User: The target is Peptidase M23.

Target sequence: MKKSILLSAVALCFSLSFSSCKNNEEKLKDAQKDMIQAQKKLIKAESESMREYDNFRMKISKKITDNELAIADLKIKAIDGTMSQKQKFNAQVEKLEIKNMELKQTLDAYGTYNADTWDAFKKDIDARTAALEKDFEAINRK

Starting minibinder sequence: GLRRLFRELGRAGRELRRLAREIAAARSPSLGLRIRAFRATAEASRVRRRVQREVQRRGASRRDNRRARRLAAEVISDAQELVDLVYASD

In silico complex, binder last:
């Protein structure tokens, strides 16, 4: 009688414990799945942003290099004119070189992608690049 | 300093790759293994953010900036692979 009651009580406790453990395990797996899914989305967004930054950096670096070559060509160019006109031309070429070097320094100093500063950084670089392109167009018409 | 953070980032990447191999080899990865994977991706994210802030705060050298970009890209790729494997193992 006592042994039979004890075995029945143990079997009942085991059944209840098993059922409760299974339900809690399913909830933990569901919660873990939701957290991993959220992490996957965040990592994907970080990866895409880093790729966008790398592509932008490569594009601007190429423009800076092309400008360096254009400046080198301008420095050896012989122009017709007075001494004052030649000095003005050389001063304009020096201004292009300084702006291009400053652009390079700003790009290099930014380092790696930063979501808090990215939009302002890209806007600044794009504006300075466009302004420099206009300066090159102006000097080449002369 | 920044060298220590680069070593931490390298270690985080190696841990991500090790866990990816464990999960890929498992028929049904345990809850414990999945929790370890989650913790590893979280740790890698923390180290990546610290490197990002430190590089920009200090005005790191061109060499250090290049290394930070390369290491971060490698670790992000490692994290993507690991979470994809964990998600697919449901």
């Amino acid at each position: 009688m006592k042994k039979s009651i004890l075995l029945s009580a143990v079997a009942l406790c085991f059944s209840l414990s098993f059922s409760s453990c299974k339900n809690n395990e399913e909830k933990l797996k569901d919660a873990q799945k939701d957290m991993i899914q959220a992490q996957k989305k965040l990592i994907k967004a970080e990866s895409e942003s880093m790729r966008e930054y790398d592509n932008f950096r490569m594009k601007i670096s190429k423009k800076i290099t092309d400008n360096e070559l254009a400046i080198a060509d301008l420095k050896i160019k012989a122009i017709d004119g007075t001494m004052s006109q030649k000095q003005k031309f050389n001063a304009q070429v020096e201004k292009l070189e300084i702006k291009n070097m400053e652009l390079k320094q700003t790009l290099d100093a930014y380092g790696t992608y930063n979501a808090d500063t990215w939009d302002a950084f890209k806007k600044d670089i794009d504006a300075r690049t466009a302004a420099l392109e206009k300066d090159f167009e102006a000097i080449n018409r002369k | 300093g920044l060298r220590r953070l680069f070593r931490e980032l390298g270690r985080a990447g190696r841990e991500l790759r090790r866990l990816a191999r464990e999960i890929a080899a498992a028929r049904s990865p345990s809850l414990g293994l999945r929790i370890r994977a989650f913790r590893a991706t979280a740790e890698a994210s923390r180290v990546r953010r610290r490197v990002q802030r430190e590089v920009q705060r200090r005005g790191a050298s061109r060499r250090d900036n290049r290394r930070a970009r390369r290491l971060a890209a490698e670790v992000i790729s490692d994290a993507q692979e690991l979470v994809d494997l964990v998600y697919a193992s449901d």

Advisor: Every structure and effect described here is predicted, and none rests on a binding measurement.

User: What does Y87K do in helix 3 of the binder?

Advisor: Y87 rests against the target's Q37. With lysine there, predicted affinity decreases. The binder can no longer be placed reliably, perhaps because an aromatic surface gives way to a positive charge near target K33 and K40.

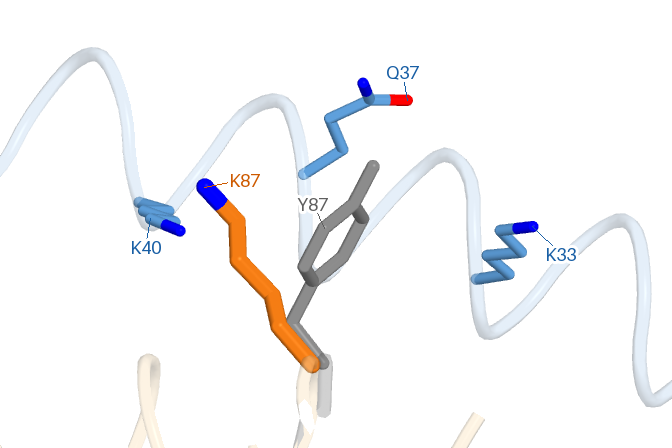
Y87K overlaid on the parent's pose, with the old side chain gray, the new one orange and target K33, Q37 and K40 blue. Here and below, any dashes link polar atoms that lie close in one sampled model; the description keeps to bonds found in a majority of the models.

User: What about D84W, a turn earlier?

Advisor: D84 forms a salt bridge with target K40. The substitution is predicted to be harmful, and no dependable binding arrangement emerges. Tryptophan removes the complementary charge and may be too bulky for this spot.

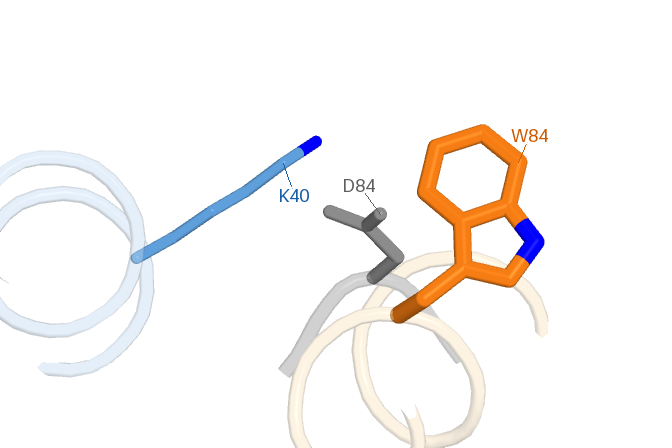
D84W with target K40.

User: How does I76V fare, also in helix 3?

Advisor: I76 lies against target S47 and M50. Predicted affinity is essentially unchanged, and the substitution is not kept. Valine reaches the same residues, so a slightly smaller branched hydrophobic side chain seems sufficient here.

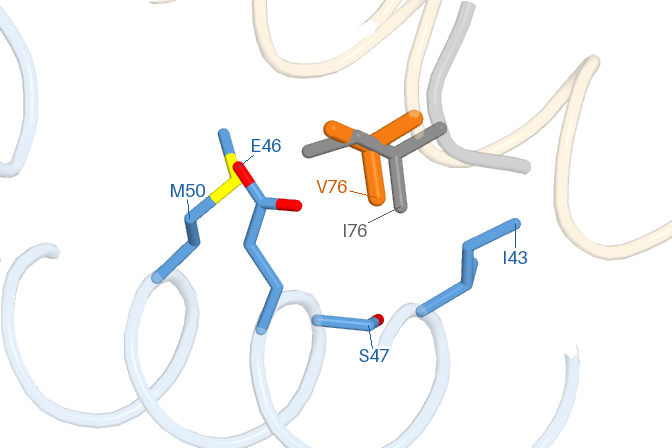
I76V with target I43, E46, S47 and M50.

User: And Q52R, in helix 2?

Advisor: Q52 fits against the target loop at T112, Y113 and N114, hydrogen bonding to the Y113 backbone. This candidate underperforms in silico and has no reliable placement. Arginine may be too long for the space glutamine occupies.

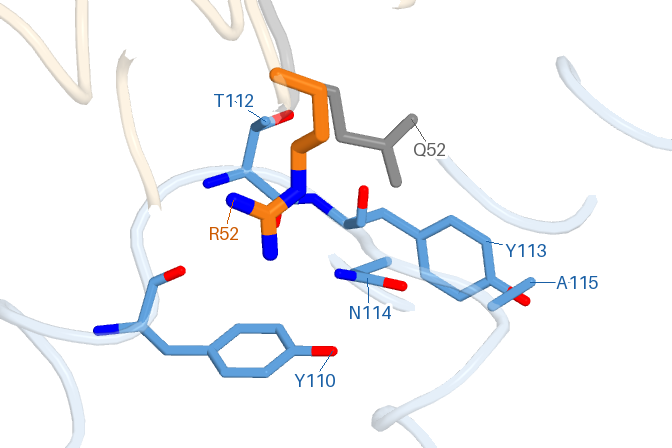
Q52R overlaid on the parent's pose, with target Y110, T112, Y113, N114 and A115.

User: What happens with T41L/Q56E/R69D?

Advisor: In helix 2, T41 hydrogen bonds to target Q39, and Q56 to target N114 and the backbone of Y110 and T112. R69, in helix 3, touches target Y53, T112 and the similarly charged R57. The modelled interface deteriorates, leaving the new contacts uncertain. Glutamate cannot donate hydrogen bonds as glutamine does, which might matter, but the substitutions cannot be judged separately.

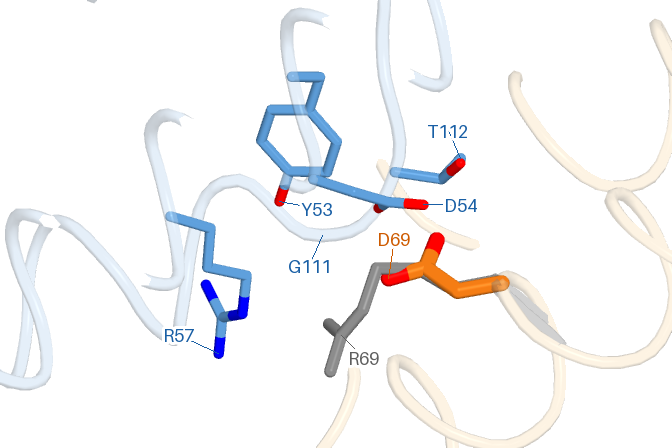
R69D overlaid on the parent's pose, with target Y53, D54, R57, G111 and T112.

User: How about A42H/Q56I/R69A?

Advisor: A42, in helix 2, only grazes target Q39, while Q56 bonds to the target loop and R69 lies beside target R57. Predicted affinity decreases, with no trustworthy pose. This candidate and the previous one both replace Q56 and R69, suggesting that removing the repulsion with R57 does not make up for the other changes.

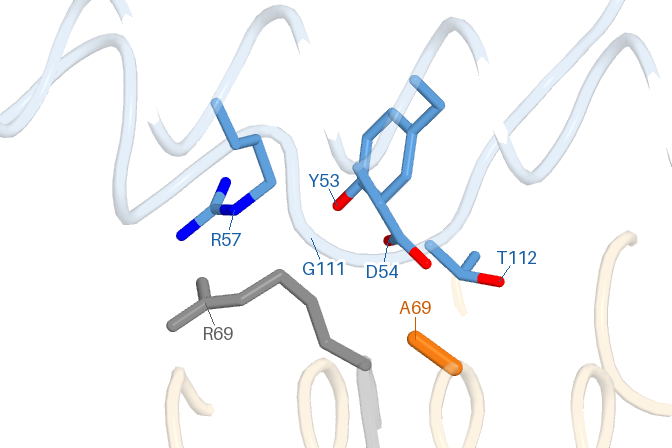
R69A with target Y53, D54, R57, G111 and T112.

User: What does S45T/R48G do in helix 2?

Advisor: S45 makes marginal contact with target E46, and R48 forms a salt bridge to it. The pair is predicted to be harmful, and the binder's position becomes uncertain. Glycine gives up the charge and tends to loosen helices, a plausible cause, though threonine may contribute.

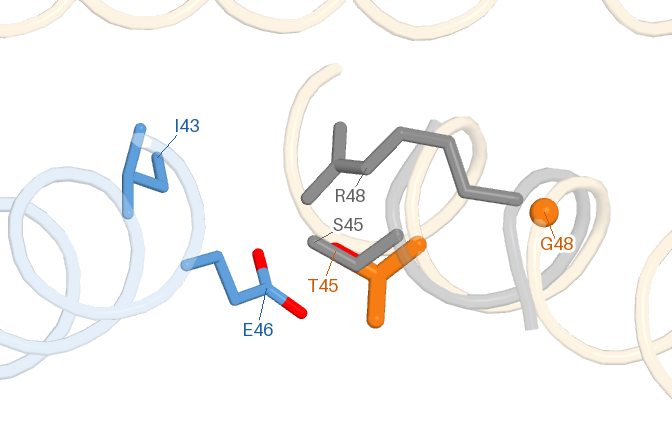
S45T/R48G overlaid on the parent's pose, with target I43 and E46.

User: And A42I by itself?

Advisor: A42 just brushes target Q39. Predicted affinity increases greatly, and this candidate replaces the starting design as the parent sequence. Isoleucine still hardly reaches Q39. Elsewhere, binder Y87 gains contact with target I36 and K40, while binder Q52 loses contact with target T112. The local contacts do not explain so large a gain; the larger side chain might adjust how the helices sit.

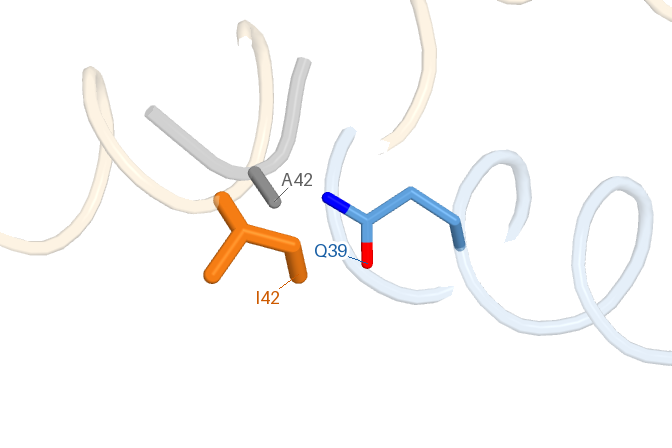
A42I with target Q39.

User: What does A68K do to this parent sequence?

Advisor: A68, in helix 3, has only glancing contact with target T112. The modelled interface deteriorates severely, and no credible pose remains. A long, positive side chain may crowd the target loop or be repelled by target R57.

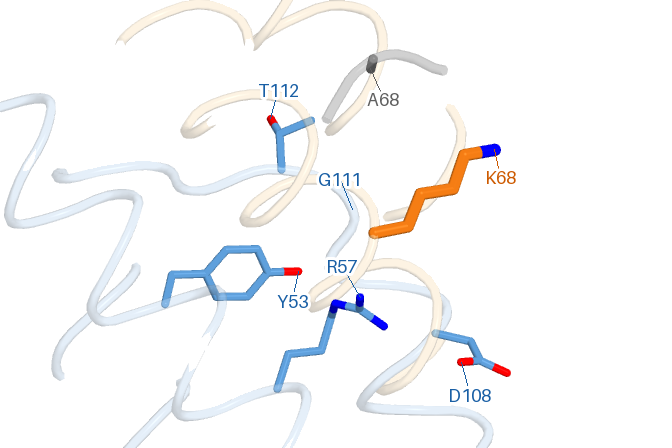
A68K overlaid on the parent's pose, with target Y53, R57, D108, G111 and T112.

User: How does D84K compare?

Advisor: D84 still pairs with target K40. Reversing its charge is predicted to be very harmful. Lysine finds no stable partner, and binder Y87 loses contact with K40, although binder Q52 regains target T112. Repulsion between the lysines is a likely reason.

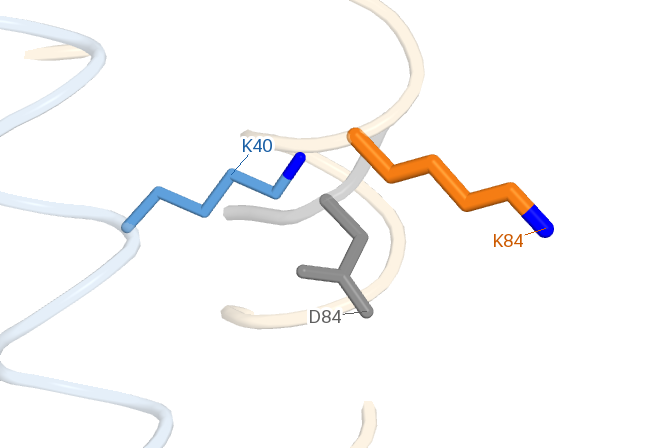
D84K with target K40.

User: What about I76Y?

Advisor: In the parent sequence, I76 nestles among target E46, S47 and M50. The candidate underperforms in silico by a wide margin and cannot be positioned with confidence. Since valine alone is tolerated, the tyrosine ring probably exceeds the room available.

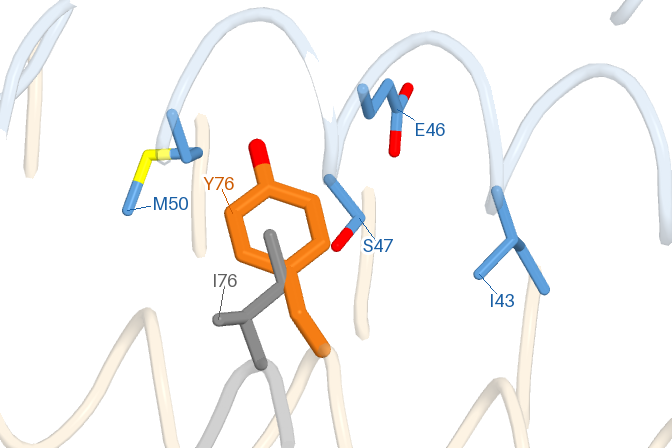
I76Y with target I43, E46, S47 and M50.

User: What comes of I35F/A73H?

Advisor: I35, in helix 2, scarcely meets target Q32, and A73, in helix 3, scarcely meets target M50. The modelled interface improves, and both substitutions join the parent sequence. F35 lies against target M35, while H73 contacts M50 and hydrogen bonds to target D54. Binder L31 also engages target K29 and Q32, and binder I42 settles against target Q39. The rings appear to fill gaps beside the methionines, though neither can be credited alone.

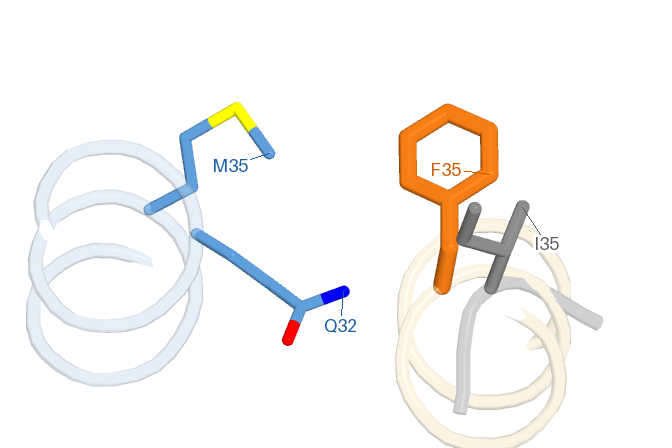
I35F with target Q32 and M35.

User: And R46E, in helix 2?

Advisor: R46 has no lasting contact with the target. The substitution is predicted to be harmless, but brings no clear gain and is not carried forward. Glutamate also lacks a partner, which probably explains the tolerance, even though binder I42 loses its packing against target Q39.

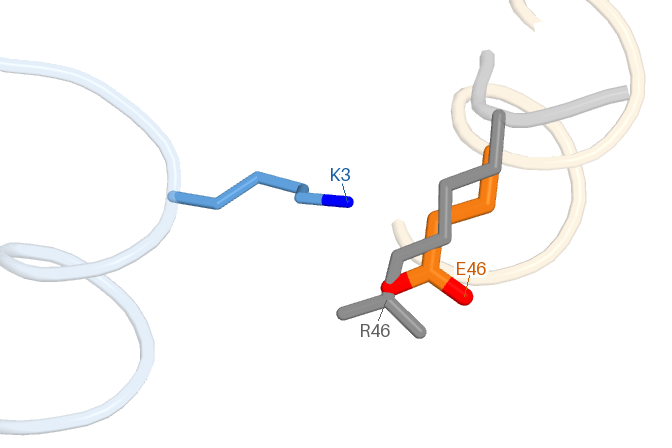
R46E with target K3.

User: How does I76V/V83Y/D84E fare in helix 3?

Advisor: I76 touches target E46, S47 and M50, V83 sits among target Q39, K40 and I43, and D84 pairs with K40. Predicted affinity decreases sharply. V76 keeps only S47, Y83 loses I43, and E84 has no consistent partner. Binder V86 also loses target I36, and binder L31 and I42 give up contacts. Tyrosine may push the helix away, but its effect is not isolated.

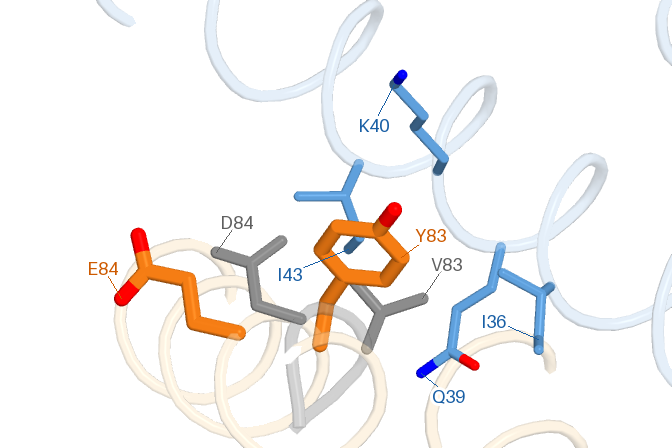
V83Y/D84E with target I36, Q39, K40 and I43.

User: What about T41V/H73N/V83A?

Advisor: T41 hydrogen bonds to target Q39 and touches target I43, H73 engages target M50 and D54, and V83 meets target Q39, K40 and I43. Together the substitutions are predicted to be strongly harmful. V41 keeps the packing without the hydrogen bond, N73 bonds to D54 but leaves M50, and A83 reaches only K40. Binder R48 adds packing against target E46 and M50, apparently too little to offset these combined losses.

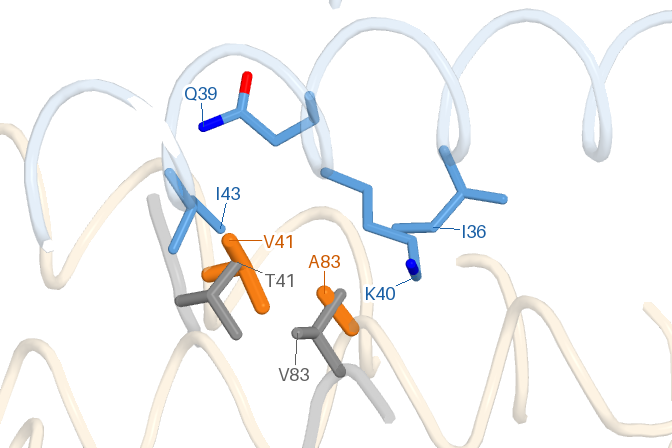
T41V/V83A with target I36, Q39, K40 and I43.

User: What happens with R53K/N65H/D84E?

Advisor: R53, in helix 2, skims target N114. In helix 3, N65 touches target G111 and hydrogen bonds to the backbone of target D108, while D84 pairs with target K40. This candidate outperforms the parent sequence in silico and takes its place.

K53 forms a salt bridge with target D116, H65 keeps G111 and hydrogen bonds to target T112, and E84 rests against K40 without a salt bridge. Binder V55 also reaches T112. These new loop contacts may outweigh the losses, which include binder Q52's hydrogen bond to target Y113 and binder R62's salt bridge to D108. Each substitution's share is unknown.

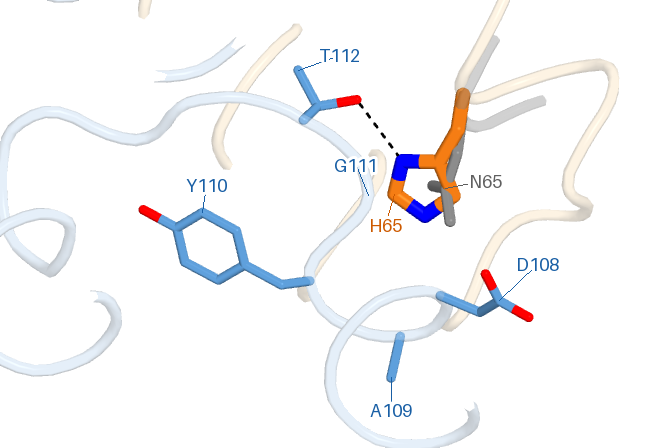
N65H with target D108, A109, Y110, G111 and T112.

User: And F38Q/Q52F, in helix 2?

Advisor: F38 covers target M35, I36 and Q39, and Q52 lies against target T112 and Y113. The modelled interface deteriorates markedly. Q38 loses Q39, F52 loses Y113, and the salt bridges from binder R49 to target E46 and binder K53 to target D116 disappear. A polar side chain on a hydrophobic patch and a bulky ring against the loop could each be responsible.

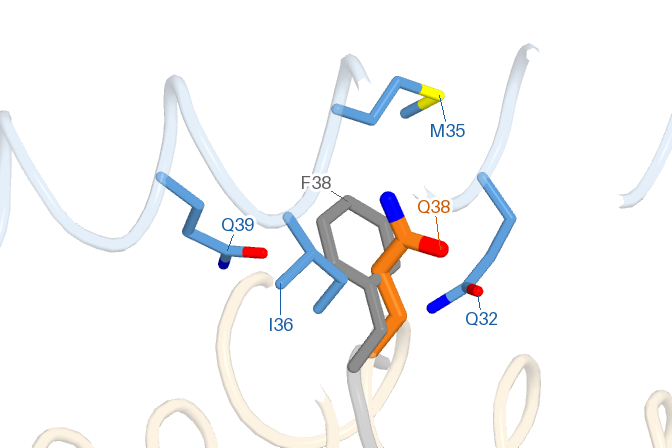
F38Q with target Q32, M35, I36 and Q39.

User: Which design is best overall?

Advisor: The candidate carrying I35F/A42I/R53K/N65H/A73H/D84E, which far outperforms the starting design in silico and has a confidently modelled interface.

Final sequence: GLRRLFRELGRAGRELRRLAREIAAARSPSLGLRFRAFRATIEASRVRRRVQKEVQRRGASRRDHRRARRLAHEVISDAQELVELVYASD

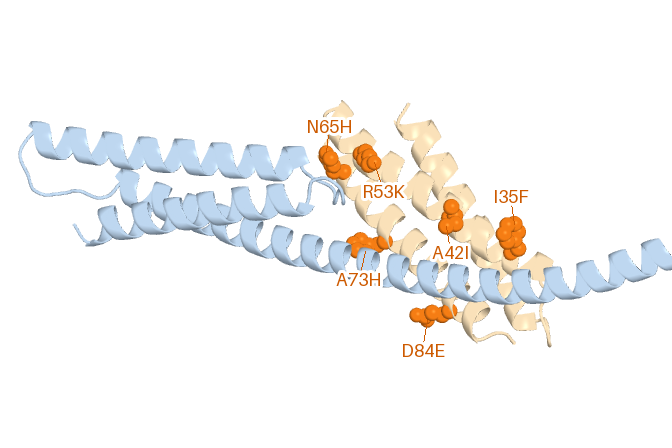
The whole final complex, with the target pale blue, the binder pale orange and side chains that differ from the start as orange spheres.

User: What does this target want from a binder?

Advisor: Along the target helix from M35 to M50, the predictions favor hydrophobic side chains of suitable size: aromatics at binder positions 35, 38 and 87, and branched aliphatics at 42, 76 and 83. A42I is the only substitution predicted to help on its own.

Around that strip, they favor polar partners: binder T41 for target Q39, binder R48 and R49 for target E46, binder H73 for target D54, and an acidic residue at binder position 84 beside target K40. At the target loop from G111 to D116, the favored design has Q52 for packing, Q56 and H65 for hydrogen bonds and K53 for a salt bridge. Many of these preferences rest on grouped substitutions and are therefore tentative.

The predictions disfavor lysine at binder positions 68, 84 and 87, all near positive target residues, along with arginine at 52 and large rings at 76 or 84. Less certainly, they argue against either enlarging or shrinking binder V83.